Student: The target is a DUF2442 domain-containing protein from Eubacteriales, possibly just one domain of it.

Its sequence: MKIRMVGTHWEGDDLSGIFLDITFSNEQTVLLPLTEKAHDLAFTELLEDDRICRPKTDGDRVYWVGGPSLSCAEILQMVRGNSG

The starting antibody Fv: VH: EVQLQQSGTVLARPGTSVKMSCKASGYIFTDYSIHWVKQRPGQGLEWIGSINPRKGKTNYKQKFKGKAKLTAVTSASTAYMEVNSLTNEDSAVYYCTRSGPNHSLLYWGQGTLVTVSA VL: DIQMTQTTSSLSASLGDRVTIGCRASQDIKDWLNWYQQKPDGAVRLLIYYTDELLSGVPSRFSGSGSGTHFSLTISNLEQEDIGTYFCHQSYSGVPTFGSGTKLEIK

The predicted pose of the binder on its target:
């Protein structure tokens, strides 16, 4: 299963609720909150110049240019942990 | 695949109300907001408002507050818009659309034509 | 409300041409600018979000650029299927607004 598309999603105008909006190759969609990464400096630095708004994918991961990445496996693990 | 299926054409008299529907499929309905957009004949697109179906929170363009009412029924995966006190200015195609990345409008319904005439 | 201005209301071009459609915001919207295509039958689709992020499945001849208050959509190597009306849209504020549209015709 590959990542087909990624972007960011907010509830209204408030950046405190930032999610990755991920579409997989099977058309399944996921909203992944970034709360687990709030203590990770590589991710908190993405708030500079709104870099967090430009996630990319190569099909196997989500990444930020010059920044951190999340593999499909990490994303799926975060989704499962998030749903409890 | 994601689909937004809108209700059919409405012929209405001035002073009445219309309630149109937008049935969503192919995704988790409560995960994304539904937006409504108006297009008068030969005119551009005008944002009306949005609803977050998880909590029913709405946001409206000022001119549509009290004119349009947005609701959602999560068990039916359906969003609704009611437009009251119809006038000729309300004759338009109305689109529902689902939010996408970076507050874009990613998936669009086919539109509902409303014609208001005496 | 933030006003979005597309000064060119219609544009006629030939197959294979490169066309550029402009959009101006009444205030700084950073990169929160999206582009939509409406086909003659009324169908609307997203082409580009966040100024220059091309949606999956949209041909690479479409590109976006700009920042702040000035934005453009470029279509290189124009094809017959590109006929339609193009709208810019700001999603910066809690009251999103569209430009008036630019109708593209093939001569």
């Amino acid at each position: 299963m590959k990542i087909r598309m990624v972007g960011t999603h907010w509830e209204g105008d408030d950046l405190s609720g930032i999610f990755l909006d991920i579409t997989f190759s099977n058309e399944q969609t996921v909203l992944l909150p970034l709360t687990e990464k709030a203590h990770d400096l590589a991710f908190t630095e993405l708030l500079e110049d709104d870099r967090i708004c430009r996630p990319k994918t190569d099909g196997d991961r989500v990444y930020w240019v010059g920044g951190p990445s999340l593999s499909c496996a990490e994303i799926l693990q975060m989704v499962r942990g998030n749903s409890g | 695949e994601v689909q937004l299926q809108q209700s059919g054409t409405v012929l209405a008299r001035p002073g009445t109300s219309v309630k149109m529907s937008c049935k969503a499929s192919g995704y988790i309905f409560t995960d994304y907001s539904i937006h409504w957009v108006k297009q008068r004949p030969g005119q551009g697109l005008e944002w009306i408002g949005s609803i977050n179906p998880r909590k029913g929170k709405t946001n409206y363009k000022q001119k549509f507050k009290g004119k349009a009412k947005l609701t959602a029924v999560t068990s039916a995966s359906t969003a609704y818009m009611e437009v009251n006190s119809l006038t000729n200015e309300d004759s338009a195609v109305y689109y529902c659309t689902r939010s996408g990345p970076n507050h874009s409008l990613l998936y669009w319904g086919q539109g509902t034509l409303v014609t208001v005439s005496a | 409300d933030i006003q979005m201005t597309q000064t060119t209301s219609s544009l006629s071009a030939s197959l294979g041409d490169r066309v550029t459609i402009g959009c101006r915001a009444s205030q700084d919207i950073k990169d929160w600018l999206n582009w939509y295509q409406q086909k003659p039958d009324g169908a609307v689709r997203l082409l580009i979000y966040y100024t220059d992020e091309l949606l999956s499945g949209v041909p690479s001849r479409f590109s976006g650029s700009g920042s702040g208050t000035h934005f453009s959509l470029t279509i290189s190597n124009l094809e017959q299927e590109d006929i339609g009306t193009y709208f810019c849209h700001q999603s910066y504020s809690g009251v999103p607004t569209f430009g008036s549209g630019t109708k593209l015709e093939i001569k």

Tutor: Every structure and binding outcome here comes from prediction rather than measurement.

Student: Numbering sequentially along the heavy chain (HC) and light chain (LC), is predicted binding better after HC P101G, or not?

Tutor: Not. It's far worse. HC P101, in CDR-H3, rests against target G7, and with glycine there is no reliable pose. Losing the ring probably removes packing and loosens the loop.

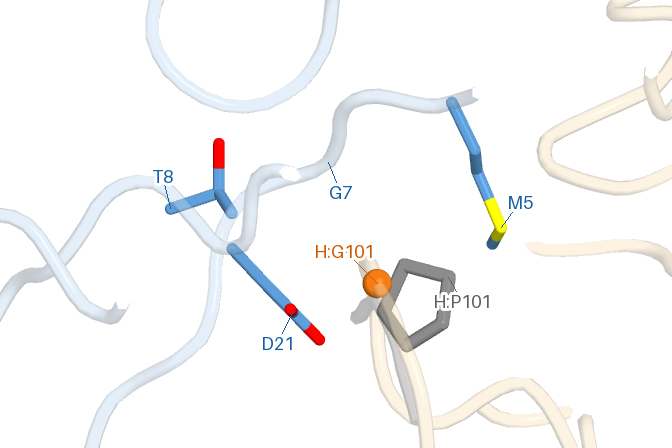
HC P101G near target M5, G7, T8 and D21, with the old side chain gray, the new one orange and target residues blue. In every panel, a dashed line is a polar contact in that particular model; the discussion ignores those that don't recur across predictions.

Student: Does HC N102M weaken the modelled interaction?

Tutor: No, it is predicted to tighten. In CDR-H3, the asparagine hydrogen-bonds to target T8 and the backbone of C53, and lies against W10. Methionine keeps the backbone-to-backbone bond with T8 and packs against T8 and C53, so this spot seems to suit a flexible nonpolar side chain. Elsewhere, HC R98 gains a salt bridge to target D21 and LC Y50 a hydrogen bond to target D50, though LC D31 now sits near that like charge. This becomes the baseline.

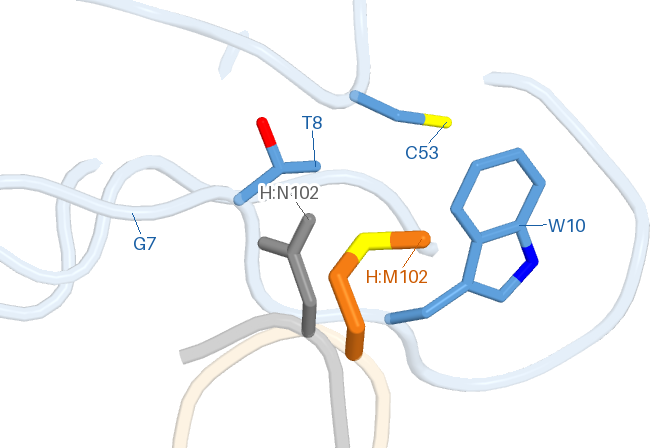
HC N102M with target G7, T8, W10 and C53.

Student: What is the expected affinity change for HC Y107W?

Tutor: A decrease. This CDR-H3 tyrosine only grazes target M5 and T23. Tryptophan finds no lasting contact, and LC S56 loses a hydrogen bond to target R4. The larger ring may disturb this edge of the interface.

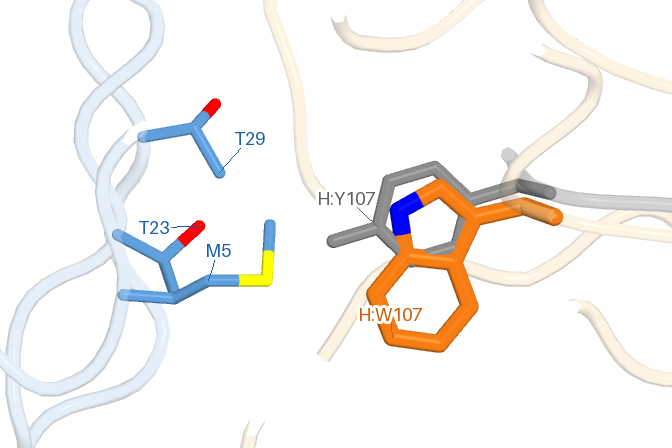
HC Y107W with target M5, T23 and T29.

Student: Is predicted binding better after HC M102G?

Tutor: No, it's much worse. The methionine packs against target T8 and C53, and without it the complex cannot be placed with confidence. Glycine could in principle still make the backbone bond to T8, so a side chain seems necessary to fill the space or steady the loop.

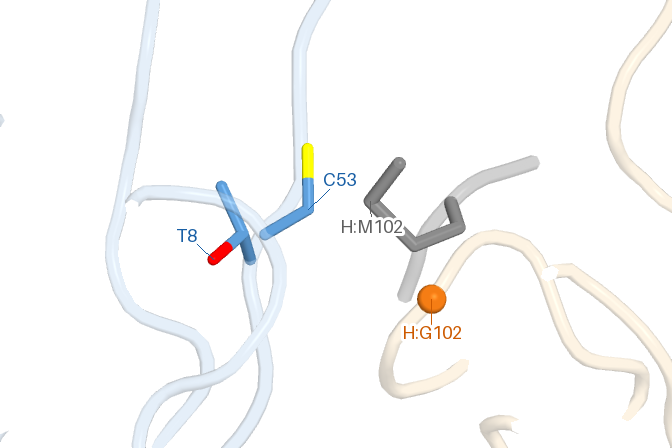
HC M102G with target T8 and C53.

Student: Do HC D31N and HC S99G together weaken the interaction?

Tutor: Yes, the prediction is weaker. In CDR-H1, HC N31 lies against target L31 just as the aspartate does. In CDR-H3, glycine loses the serine's faint touch on target H9, and LC Y50 also loses its bond to target D50. Neither substitution can be singled out, and the baseline stays.

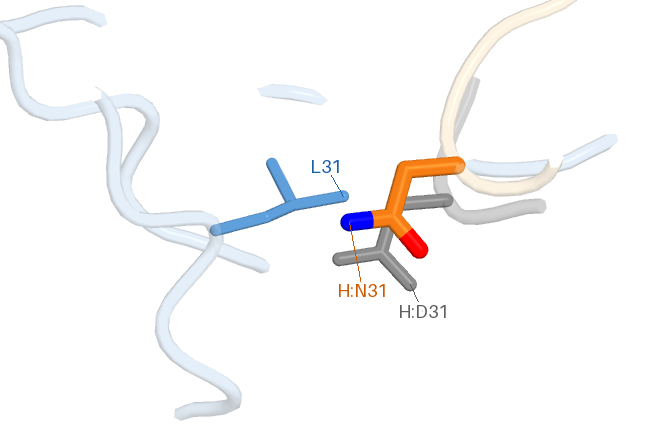
HC D31N with target L31.

Student: What affinity change is expected for HC P101F?

Tutor: An increase. Where proline packs only on target G7, phenylalanine spreads across M5, V6, G7 and D21. Target G7 has no side chain, which plausibly leaves room for a flat ring against the strand. That appears to outweigh the light chain's losses: hydrogen bonds from LC Y49 to the target V6 backbone and from LC S56 to target R4, and LC L55's packing on target M5. HC F101 joins M102 in the baseline.

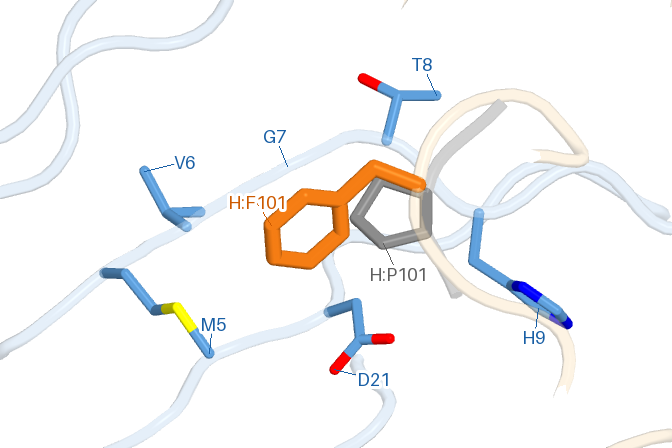
HC P101F with target M5, V6, G7, T8, H9 and D21.

Student: Is modelled binding better with HC Y32R and LC D31M, or not?

Tutor: Not. It's worse. HC Y32, in CDR-H1, packs against target H9, D21 and L31 and hydrogen-bonds to D21. Arginine forms a salt bridge with D21 and keeps L31, but loses the other packing. In CDR-L1, methionine removes the like-charge clash with target D50, yet trades a salt bridge with target R54 for a glancing touch. Either loss could be responsible, and new packing of HC E1 on target E27 doesn't compensate.

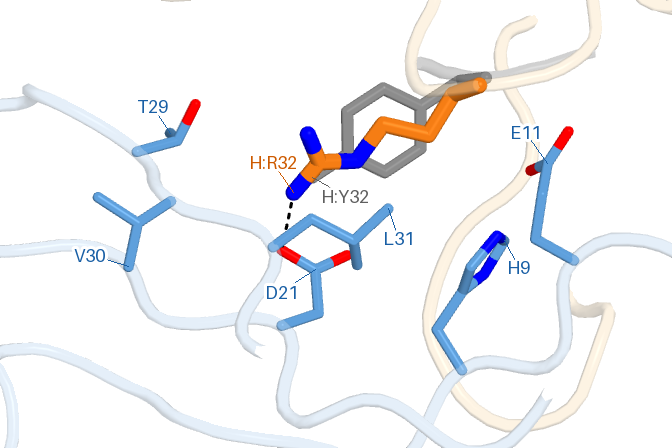
HC Y32R with target H9, E11, D21, T29, V30 and L31.

Student: Does the candidate with HC R98K and LC Y49D weaken the interaction?

Tutor: Yes, sharply, in the prediction. In the baseline, HC R98 of CDR-H3 pairs with target D21, while the framework residue LC Y49 brushes target V6 and G7. The candidate yields no trustworthy pose. Lysine keeps the charge but has a different reach, and aspartate puts a charge beside an uncharged stretch of target. Either might do the damage.

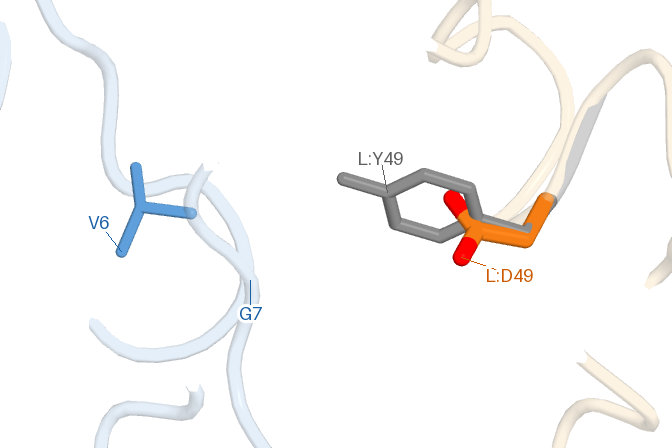
LC Y49D with target V6 and G7, the variant laid onto the earlier design's pose.

Student: What is the expected affinity change for HC D31S with HC R98Q?

Tutor: A decrease. Serine only skims target H9 and L31, whereas the aspartate packs on L31. Neutral glutamine gives up the salt bridge to target D21 and makes no steady contact in its place. The lost charge pair is a plausible cause, but the substitutions come together.

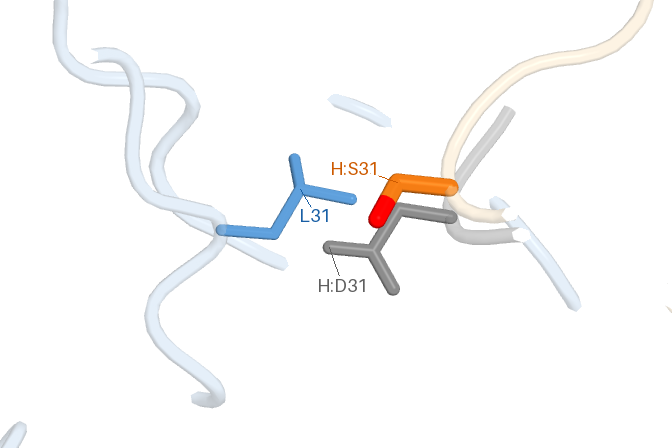
HC D31S with target L31.

Student: Is predicted binding better after HC Y32H?

Tutor: Not better; about the same. Histidine keeps the packing on target L31 but drops the tyrosine's contacts with H9 and D21, including the hydrogen bond. That bond therefore looks dispensable, at least while a ring remains against L31. The baseline keeps tyrosine.

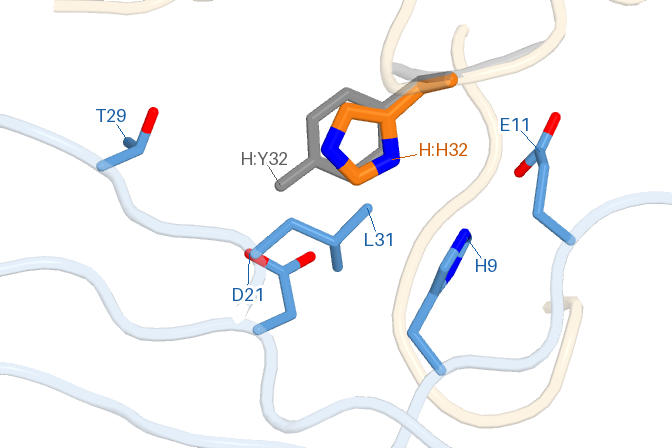
HC Y32H with target H9, E11, D21, T29 and L31.

Student: Do HC S99G and HC L106I weaken the modelled interaction?

Tutor: No, it is essentially unaffected. Glycine again loses a marginal contact with target H9, and isoleucine at CDR-H3 position 106 grazes target M5 just as leucine does. This hints that HC D31N is the costlier half of the earlier pair with S99G, although the baseline differs. Neither substitution is kept.

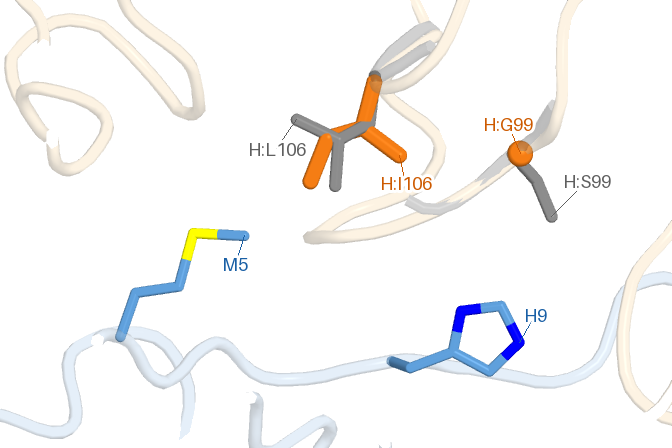
HC S99G and HC L106I with target M5 and H9.

Student: What affinity change is expected for LC Y49F?

Tutor: None to speak of. The tyrosine's bond to the target V6 backbone is already absent in this baseline, leaving only slight contact with V6 and G7. Phenylalanine makes no steady contact, so the hydroxyl seems to contribute little now. The baseline is unchanged.

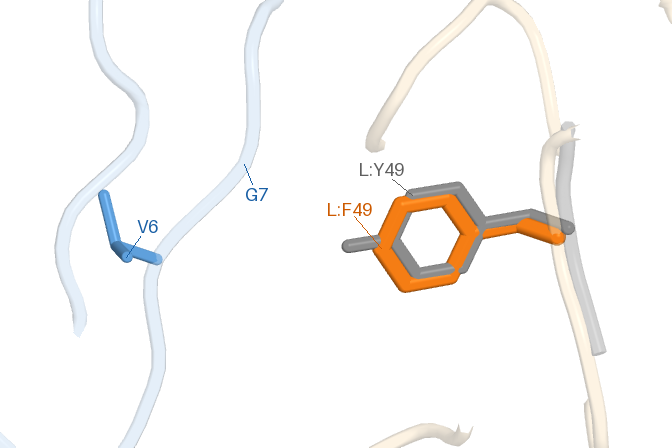
LC Y49F with target V6 and G7.

Student: Is predicted binding better after LC W32Y and LC D52F, or not?

Tutor: Better, yes. In CDR-L1, tyrosine packs against target W10 as the tryptophan does. In CDR-L2, phenylalanine replaces a salt bridge to target R54 with packing on that residue. An aromatic ring can lie well against arginine, and LC D31 and E53 still supply negative charge. LC Y50 also gains a backbone hydrogen bond with target R54, and HC E1 packs on target E27. The credit can't be divided, and both substitutions enter the baseline.

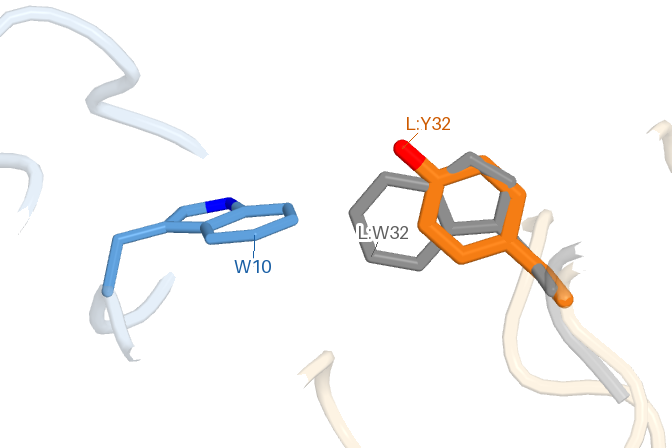
LC W32Y with target W10.

Student: Do HC F101P and LC E53N weaken the interaction?

Tutor: Yes, it is predicted to be far weaker, with no dependable pose. Restoring proline removes the ring that covers target M5, V6, G7 and D21. In CDR-L2, asparagine cannot make the glutamate's salt bridges to target R54 and K56. Earlier designs hold a pose with proline, so the lost charge may well contribute, but it isn't tested alone.

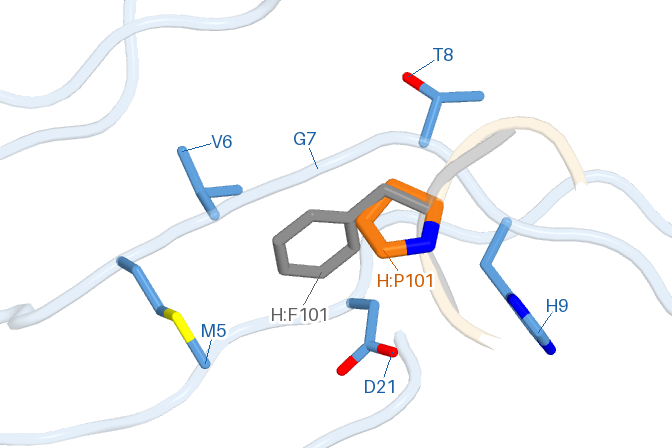
HC F101P with target M5, V6, G7, T8, H9 and D21, the variant laid onto the earlier design's pose.

Student: What is the expected affinity change for LC Y49R?

Tutor: A large decrease. The tyrosine's slight contacts with target V6 and G7 don't explain why arginine leaves no convincing pose. Since phenylalanine is tolerated and the aspartate-containing candidate also fares badly, this position may need an uncharged ring, perhaps to support neighboring loops.

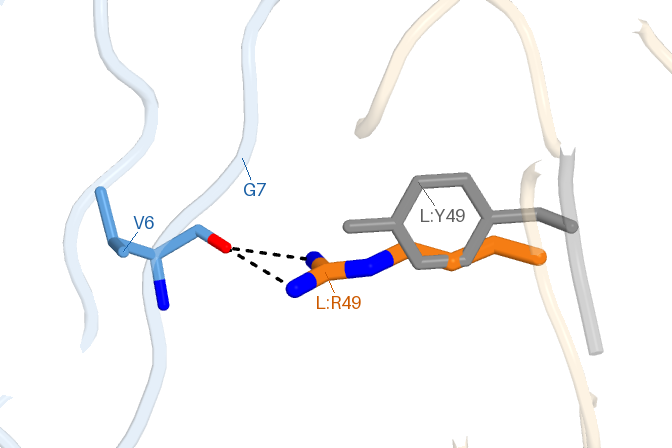
LC Y49R with target V6 and G7.

Student: Which design comes out best overall?

Tutor: The one carrying HC P101F, HC N102M, LC W32Y and LC D52F. It is predicted to bind far better than the start, with a confidently modelled interface.

Its sequence: VH: EVQLQQSGTVLARPGTSVKMSCKASGYIFTDYSIHWVKQRPGQGLEWIGSINPRKGKTNYKQKFKGKAKLTAVTSASTAYMEVNSLTNEDSAVYYCTRSGFMHSLLYWGQGTLVTVSA VL: DIQMTQTTSSLSASLGDRVTIGCRASQDIKDYLNWYQQKPDGAVRLLIYYTFELLSGVPSRFSGSGSGTHFSLTISNLEQEDIGTYFCHQSYSGVPTFGSGTKLEIK

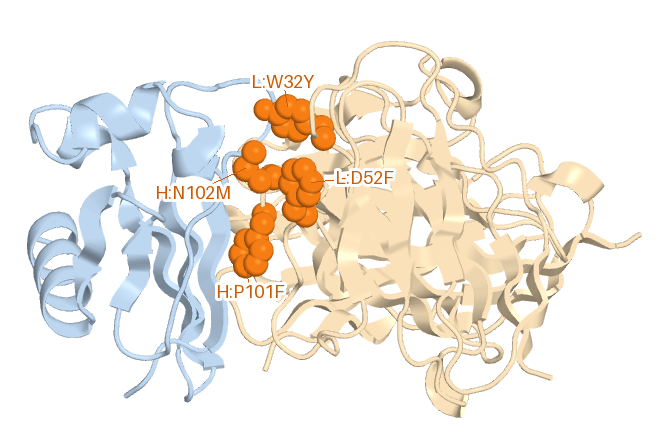
The whole final complex, with the target pale blue, the binder pale orange and side chains that differ from the start as orange spheres.

Student: So what does this target want from a binder?

Tutor: The predictions favor nonpolar bulk in CDR-H3: an aromatic ring at HC 101 over target M5 to G7, and methionine at HC 102 against target T8, W10 and C53, with a backbone bond to T8. HC H103 and an aromatic at LC 32 also meet target W10, while HC S33 and S99 hydrogen-bond to target E11.

Around target R54, they favor a mix of rings and acids, with LC Y50 and F52 packing, LC D31 and E53 forming salt bridges, and E53 also reaching target K56. At HC 32, either tyrosine or histidine serves against target L31.

They disfavor glycine at HC 101 or 102, tryptophan at HC 107, and arginine, perhaps any charge, at LC 49. Replacing HC D31, HC R98, LC D31 or LC E53 also looks risky, though that evidence comes only from paired substitutions.